The starting design was a helical minibinder of 93 residues, set against a LysR family transcriptional regulator from Actinomycetes (possibly a single domain of that protein). Every structure described here is a model, and every gain, loss or tie is a computational estimate rather than a measurement.

Target sequence: MELRYLEYFVAVAEERSFTRAAARLHVVQSAVSAAIKTLERELRIEILRRTSREVALTEAGEVLLPRARAIIGGVREAIDAVDGVRGVVGGRYGWG

Starting design: MSEEEEIIKEFKEALKEGKRLIKKALREGDIERAKEELERLFSENNPVIFRIWKLAEETGDERLKELDEYINYVFFKMALGELEEVLEEIKND

A model of the two together, with the target as the first chain:
Amino acid sequence: MELRYLEYFVAVAEERSFTRAAARLHVVQSAVSAAIKTLERELRIEILRRTSREVALTEAGEVLLPRARAIIGGVREAIDAVDGVRGVVGGRYGWG
Amino acid sequence: MSEEEEIIKEFKEALKEGKRLIKKALREGDIERAKEELERLFSENNPVIFRIWKLAEETGDERLKELDEYINYVFFKMALGELEEVLEEIKND
Repeated sequence: MELRYLEYFVAVAEERSFTRAAARLHVVQSAVSAAIKTLERELRIEILRRTSREVALTEAGEVLLPRARAIIGGVREAIDAVDGVRGVVGGRYGWG
Repeated sequence: MSEEEEIIKEFKEALKEGKRLIKKALREGDIERAKEELERLFSENNPVIFRIWKLAEETGDERLKELDEYINYVFFKMALGELEEVLEEIKND
């Protein structure tokens, strides 16, 4: 499971468009398609509906979406926390 | 010719050639080559595909909106692992 699969899923779910998701992510549309396909394979459940011509979430997709958002946000928060230590370490524990 | 008409013509010509190659592969029973040709069609026309979306949003042109919807449908089917369905539609087209 890679973080980018969740990021791409969130973009598709929010944009309901592969073109708009790709633009938002600064990638090509096929990369977004590949990520969703891989994510469903790894989760062993469908997260997009097969019965819709337009992008629509399954129940599993709807459950995943807020959790994917939280995971992405948690990574950002972890990075910010480390950056905060680097500021303290650089000022308090650095040489000289 | 308007920018809308130029981009529609460019993409429809690419679609026609791509569909021809896909149909050829399907007649030869080469499903994997047909999938590769479908993927190539969309990857090689990525700038045109983004242009179609942007111009559709800027102008409201119904022809561009229809092309954008089809493009998104294909990428949606790629994500679902249902390229055979797209290939079958092309075969019967």

The binder met the target mainly through its second and third helices. On helix 2, N46 lay against target V28 and hydrogen-bonded to target Q29, while F50 and W53 covered the area around target T19 and A23. On helix 3, N72 hydrogen-bonded to target S17 and the backbone just after it. Binder F75, F76 and A79 gathered around target F18, and binder M78 touched target S33. Further along, binder L80 rested on target L48 and R50, and loop residue E82 formed a salt bridge with that arginine.

## Trial 1: F75→Y

In the presence of F75→Y, predicted binding was greatly diminished. The helix 3 phenylalanine had sat against target F18, Q29 and S30, with its backbone hydrogen-bonded to target S33. Tyrosine adds only a hydroxyl, yet the variant could not be placed reliably on the target. The ring's tip may have had little room for a polar group. The starting design remained the working design.

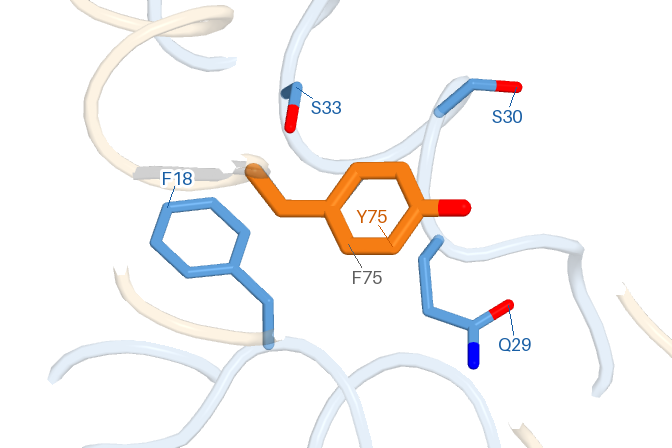
F75→Y beside target F18, Q29, S30 and S33, with the old side chain in gray, the new one in orange and target residues in blue. These views use one predicted model apiece and draw its polar contacts as dashes; only those that persist from model to model count as bonds in the text.

## Trial 2: E57→N + D68→S

The pair under evaluation was E57→N + D68→S, and the result was modelled as a far looser binder than the working design. E57 on helix 2 had only grazed target R20, as D68 on helix 3 had target T19. Such light contacts do not explain why the variant had no dependable placement. Removing negative charge near the arginine may have contributed, but neither substitution was tried alone.

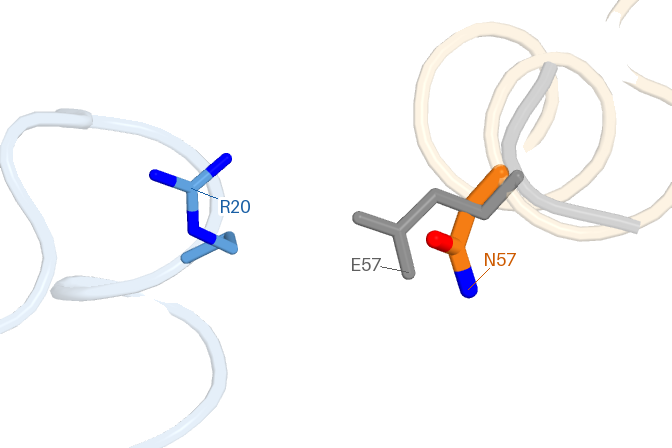
E57→N near target R20, with the variant laid onto the earlier design's pose.

## Trial 3: F50→M

For F50→M, the affinity estimate went down. The helix 2 phenylalanine had spanned target T19, A22, A23 and Q29, whereas methionine retained only T19 and A23. A flexible, greasy chain may have been a poor match for this partly polar surface, and it was not kept.

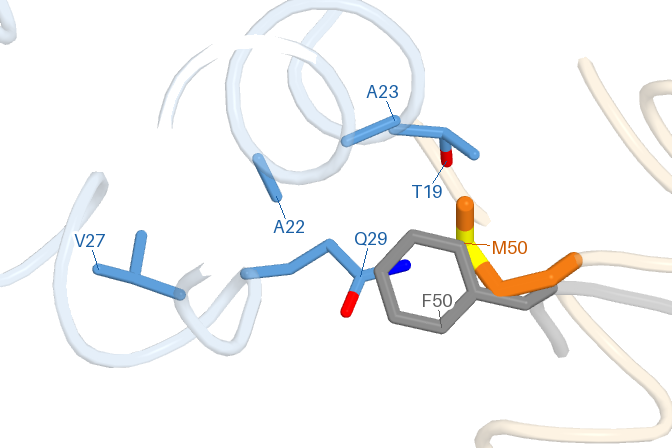
F50→M with target T19, A22, A23, V27 and Q29.

## Trial 4: F75→V + A79→W

With F75→V + A79→W, computed binding deteriorated sharply against the working design. Valine removed the ring beside target F18 and Q29. One helical turn away, tryptophan replaced a methyl group that had nestled among target F18, S33 and I36. No credible arrangement of the complex emerged, and a cavity at one position, crowding at the other, or both could have been responsible.

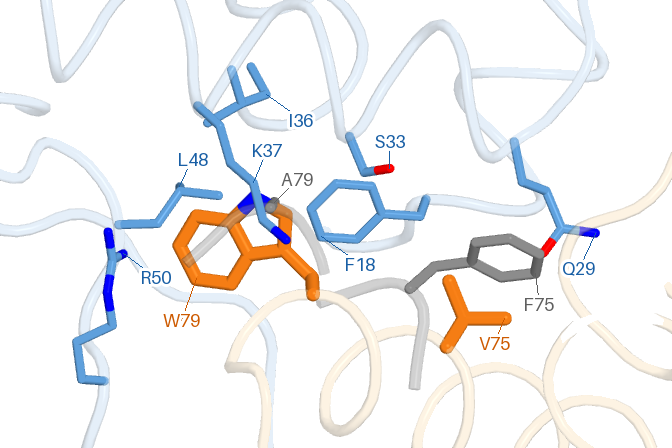
F75→V + A79→W with target F18, Q29, S33, I36, K37, L48 and R50.

## Trial 5: F50→N

With F50→N present, binding appeared enhanced in the prediction. Asparagine merely brushed target T19, A23 and Q29, where the ring had made close contact. Elsewhere, binder D68 and N72 gained hydrogen bonds to target T19, and binder M78 reached target S30. Binder N46 lost target V28, and binder L80 lost both target L48 and its backbone bond to target R50.

Since methionine had fared worse, shedding the ring was not sufficient. A short polar side chain perhaps let helix 3 settle more favorably against target T19. This variant became the working design.

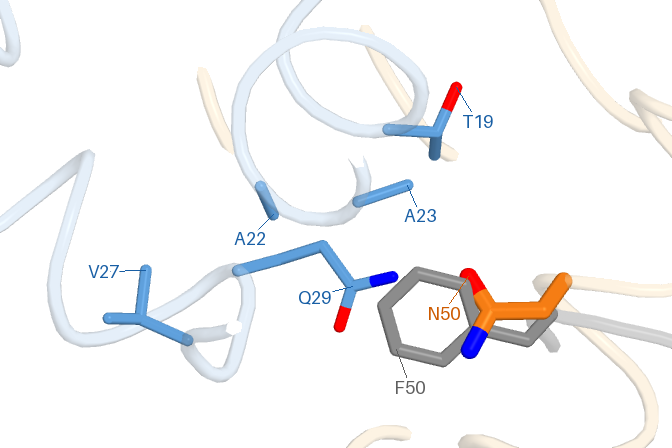
F50→N with target T19, A22, A23, V27 and Q29.

## Trial 6: I49→K + E66→S

Next came I49→K + E66→S, which gave a much looser predicted binder than the working design. I49 on helix 2 had lain just within reach of target T19 and Q29, and E66 on helix 3 had no lasting contact with the target. The variant's position on the target was uncertain. A lysine charge at the interface may have been costly, or serine may have weakened its helix, but the contacts did not settle the matter.

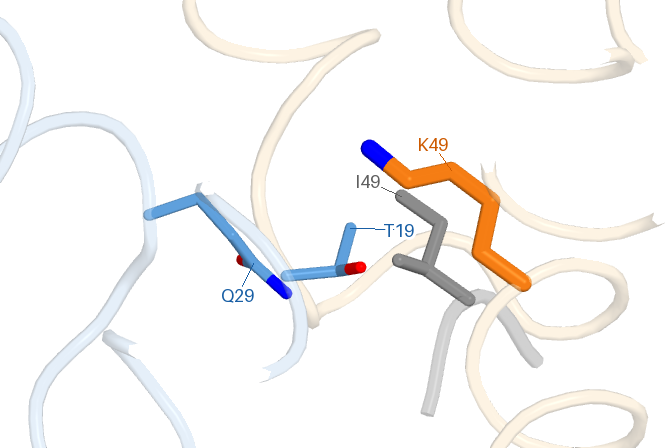
I49→K near target T19 and Q29, with the variant laid onto the earlier design's pose.

## Trial 7: I71→N + N72→I

Estimated affinity fell steeply with I71→N + N72→I. On helix 3, I71 had been marginal, skimming target T19, while N72 had hydrogen-bonded to target S17 and T19 and to the backbone of target F18 and T19. The variant found no trustworthy binding position. Isoleucine cannot make those side-chain bonds, which offers a likely explanation, although the swap did not isolate it.

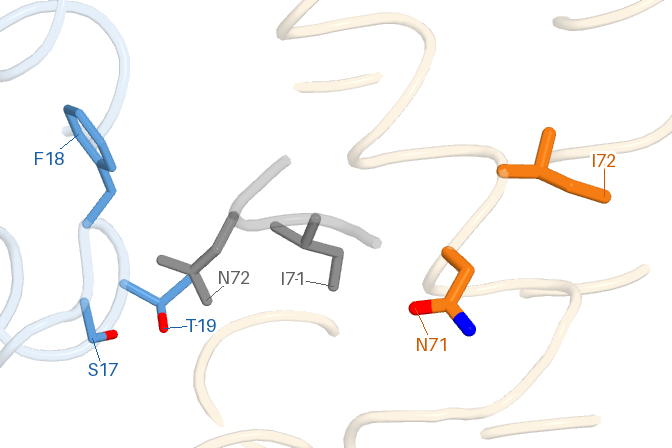
I71→N + N72→I by target S17, F18 and T19, with the variant laid onto the earlier design's pose.

## Trial 8: N46→S + I49→F

After N46→S + I49→F, modelled binding improved over the working design. Serine preserved the hydrogen bond to target Q29 and restored contact with target V28. Phenylalanine lay against target Q29, which isoleucine had hardly reached. Binder S43 also gained a hydrogen bond to target S30, binder Y73 met target R53, and binder L80 recovered its backbone bond to target R50, while binder M78 left target S30.

A small hydrogen-bonding residue and a broad ring plausibly suited the glutamine's polar tip and nonpolar stem. Their separate contributions were unknown, and both were carried forward.

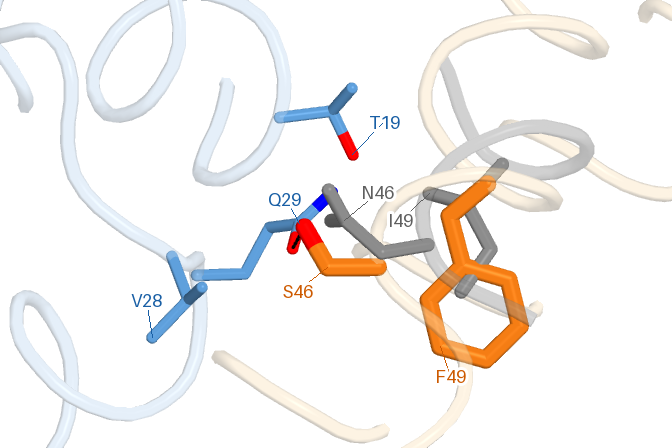
N46→S + I49→F with target T19, V28 and Q29.

## Trial 9: N50→T + F76→D

In the presence of N50→T + F76→D, computed binding was severely diminished. In the working design N50 now hydrogen-bonded to target Q29, and threonine did the same. F76 on helix 3 had touched target F18, L48, R53, E54 and V55, but aspartate held only F18 and V55. Binder S43 also lost its bond to target S30. Placing a charge on a largely hydrophobic patch seemed the likelier cause, though threonine could not be cleared.

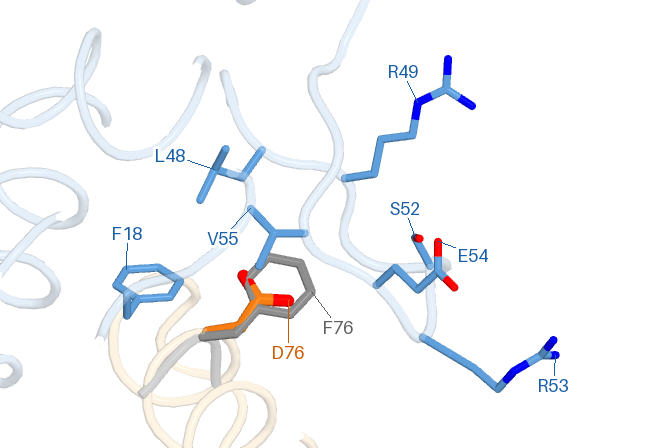
F76→D with target F18, L48, R49, S52, R53, E54 and V55.

## Trial 10: F75→H + K77→R

The variant carrying F75→H + K77→R was predicted to bind far more loosely than the working design. Histidine put a smaller, more polar ring where phenylalanine had met target F18, Q29 and S30. Arginine retained the charge of K77, a helix 3 residue on the fringe of target R50. The complex could not be modelled with confidence. Earlier results at position 75 pointed toward the histidine, without proving it responsible.

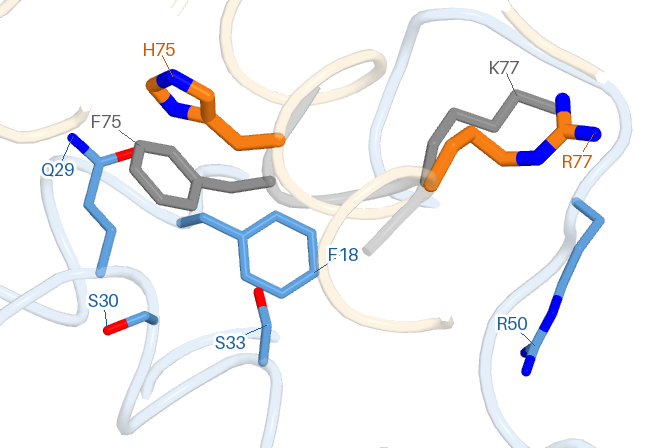
F75→H + K77→R with target F18, Q29, S30, S33 and R50.

## Trial 11: N50→D

For N50→D, the affinity estimate went up. Aspartate gave up the hydrogen bond to target Q29 and stayed only lightly in touch with it and target A23, while binder S46 gained a backbone hydrogen bond to that glutamine. Position 50 again seemed to help by letting other residues engage. The negative charge may also have suited an arginine-rich target, though no salt bridge from it appeared. The working design took on D50.

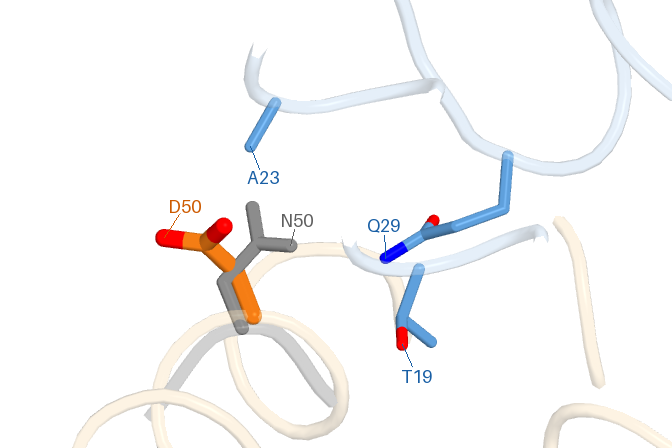
N50→D with target T19, A23 and Q29.

## Trial 12: A79→V

With A79→V, predicted binding deteriorated badly relative to the working design. Alanine had fitted among target F18, S33 and I36, and with valine no reliable complex was found. Even this modest enlargement probably held helix 3 away from the target, and valine's branched side chain is also less comfortable in a helix.

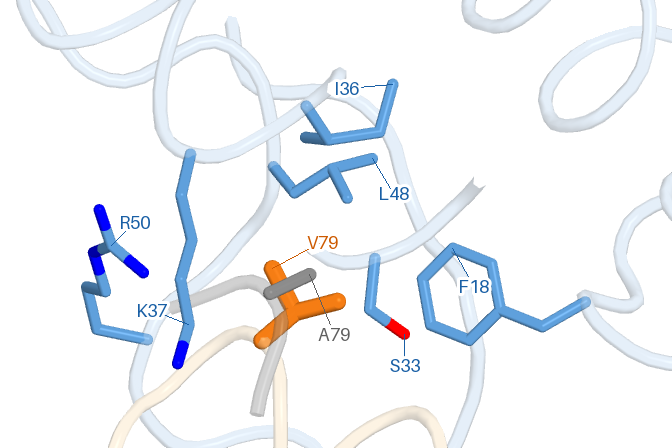
A79→V with target F18, S33, I36, K37, L48 and R50.

## Trial 13: F75→Y

When F75→Y was present in this later background, modelled binding was diminished, though less drastically than in trial 1. Tyrosine retained the contacts with target F18, Q29 and S30 and the backbone bond to target S33, but binder F49 came away from target Q29. The hydroxyl may have disturbed the fit around the glutamine, so phenylalanine stayed.

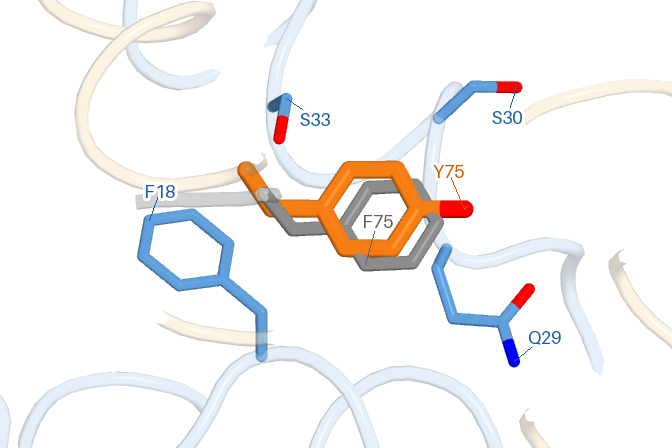
F75→Y with target F18, Q29, S30 and S33.

## Trial 14: K23→R + S43→V

Evaluation of K23→R + S43→V gave a binder predicted to be about as tight as the working design. Position 23, on helix 1, had no persistent target contact with either residue. On helix 2, valine replaced the hydrogen bond to target S30 with a glancing touch, while binder M78 gained contact with target S33. That bond was apparently dispensable or compensated for, and the pair was not adopted.

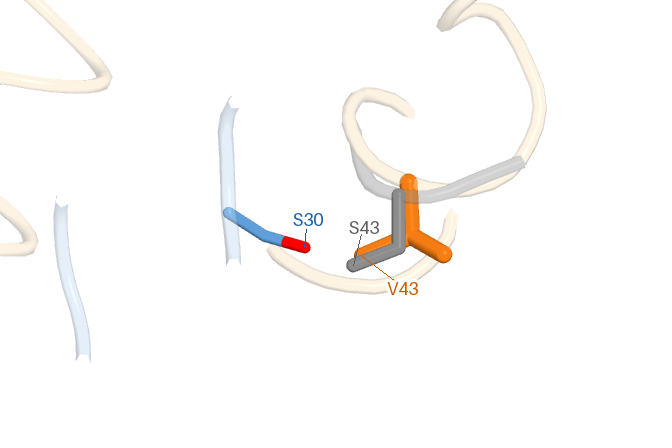
S43→V beside target S30.

## Trial 15: A79→L

Estimated affinity dropped heavily with A79→L, and the variant had no well-defined place on the target. Leucine is well suited to helices, so this result, alongside that for valine, suggested that the obstacle was lack of space between target F18, S33 and I36.

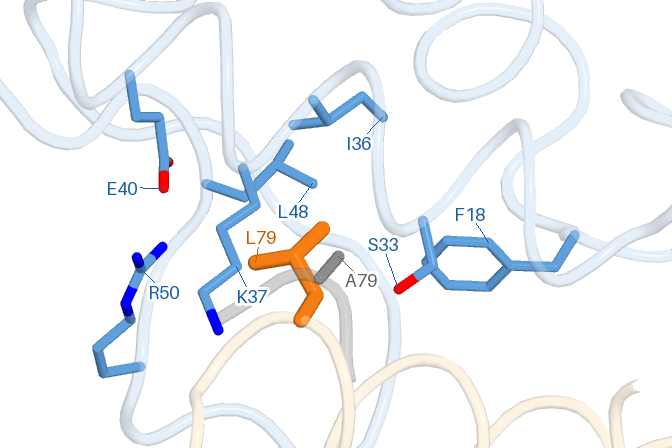
A79→L with target F18, S33, I36, K37, E40, L48 and R50.

## Trial 16: Y73→F + L80→M

With Y73→F + L80→M, computed binding held roughly steady against the working design. On helix 3, the ring at position 73 shifted from target R53 to target R50, and methionine met target E40 where leucine had met target L48 and R50. Binder E82 came close to the like-charged target E46. This edge of the interface seemed able to rearrange without much net effect, and neither substitution was kept.

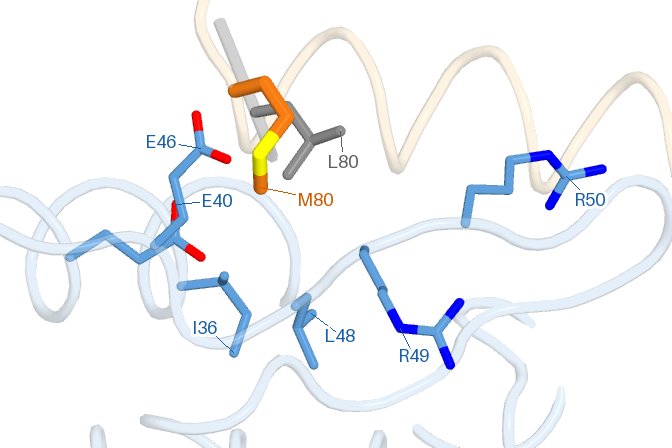
L80→M with target I36, E40, E46, L48, R49 and R50.

## The final design and what the predictions favored

The best design was that of trial 11, which differed from the start by N46→S + I49→F + F50→D. Its predicted binding was far better than the starting design's, and its interface was modelled with confidence.

Final design: MSEEEEIIKEFKEALKEGKRLIKKALREGDIERAKEELERLFSENSPVFDRIWKLAEETGDERLKELDEYINYVFFKMALGELEEVLEEIKND

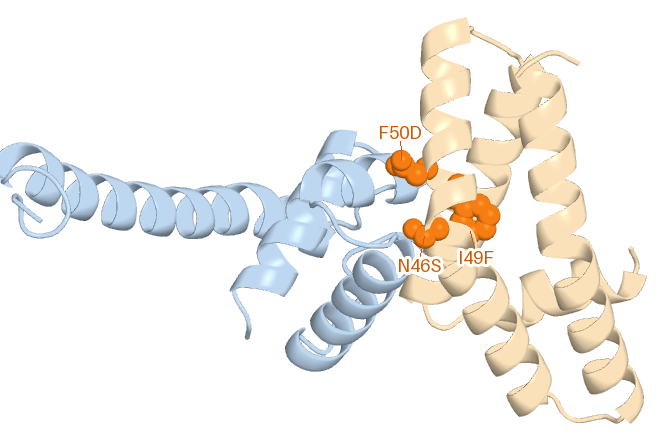
The whole final complex, with the target in pale blue, the binder in pale orange and the side chains that differ from the start as orange spheres.

The predictions favored a closely fitted helix 3 around target F18, with phenylalanine at binder positions 75 and 76 and alanine at 79. Binder N72, supported by D68, supplied hydrogen bonds to the target stretch from S17 to T19. On helix 2, they favored serine at 46 together with phenylalanine at 49 against target Q29, and a short polar residue at 50, with aspartate the best tried. Binder W53 covered target T19, R20 and A23, and binder E82 and E89 formed salt bridges with target R50 and R53 respectively, though none of these was varied.

The clearest things to avoid were a larger residue at binder position 79, tyrosine at 75 and methionine at 50. Paired substitutions also cautioned, less directly, against other replacements at 75, a charge at 76, a nonpolar residue at 72, lysine at 49, and removing the acids at 57 and 68 together. Binder positions 23, 43, 73 and 80 appeared more tolerant of the changes tried.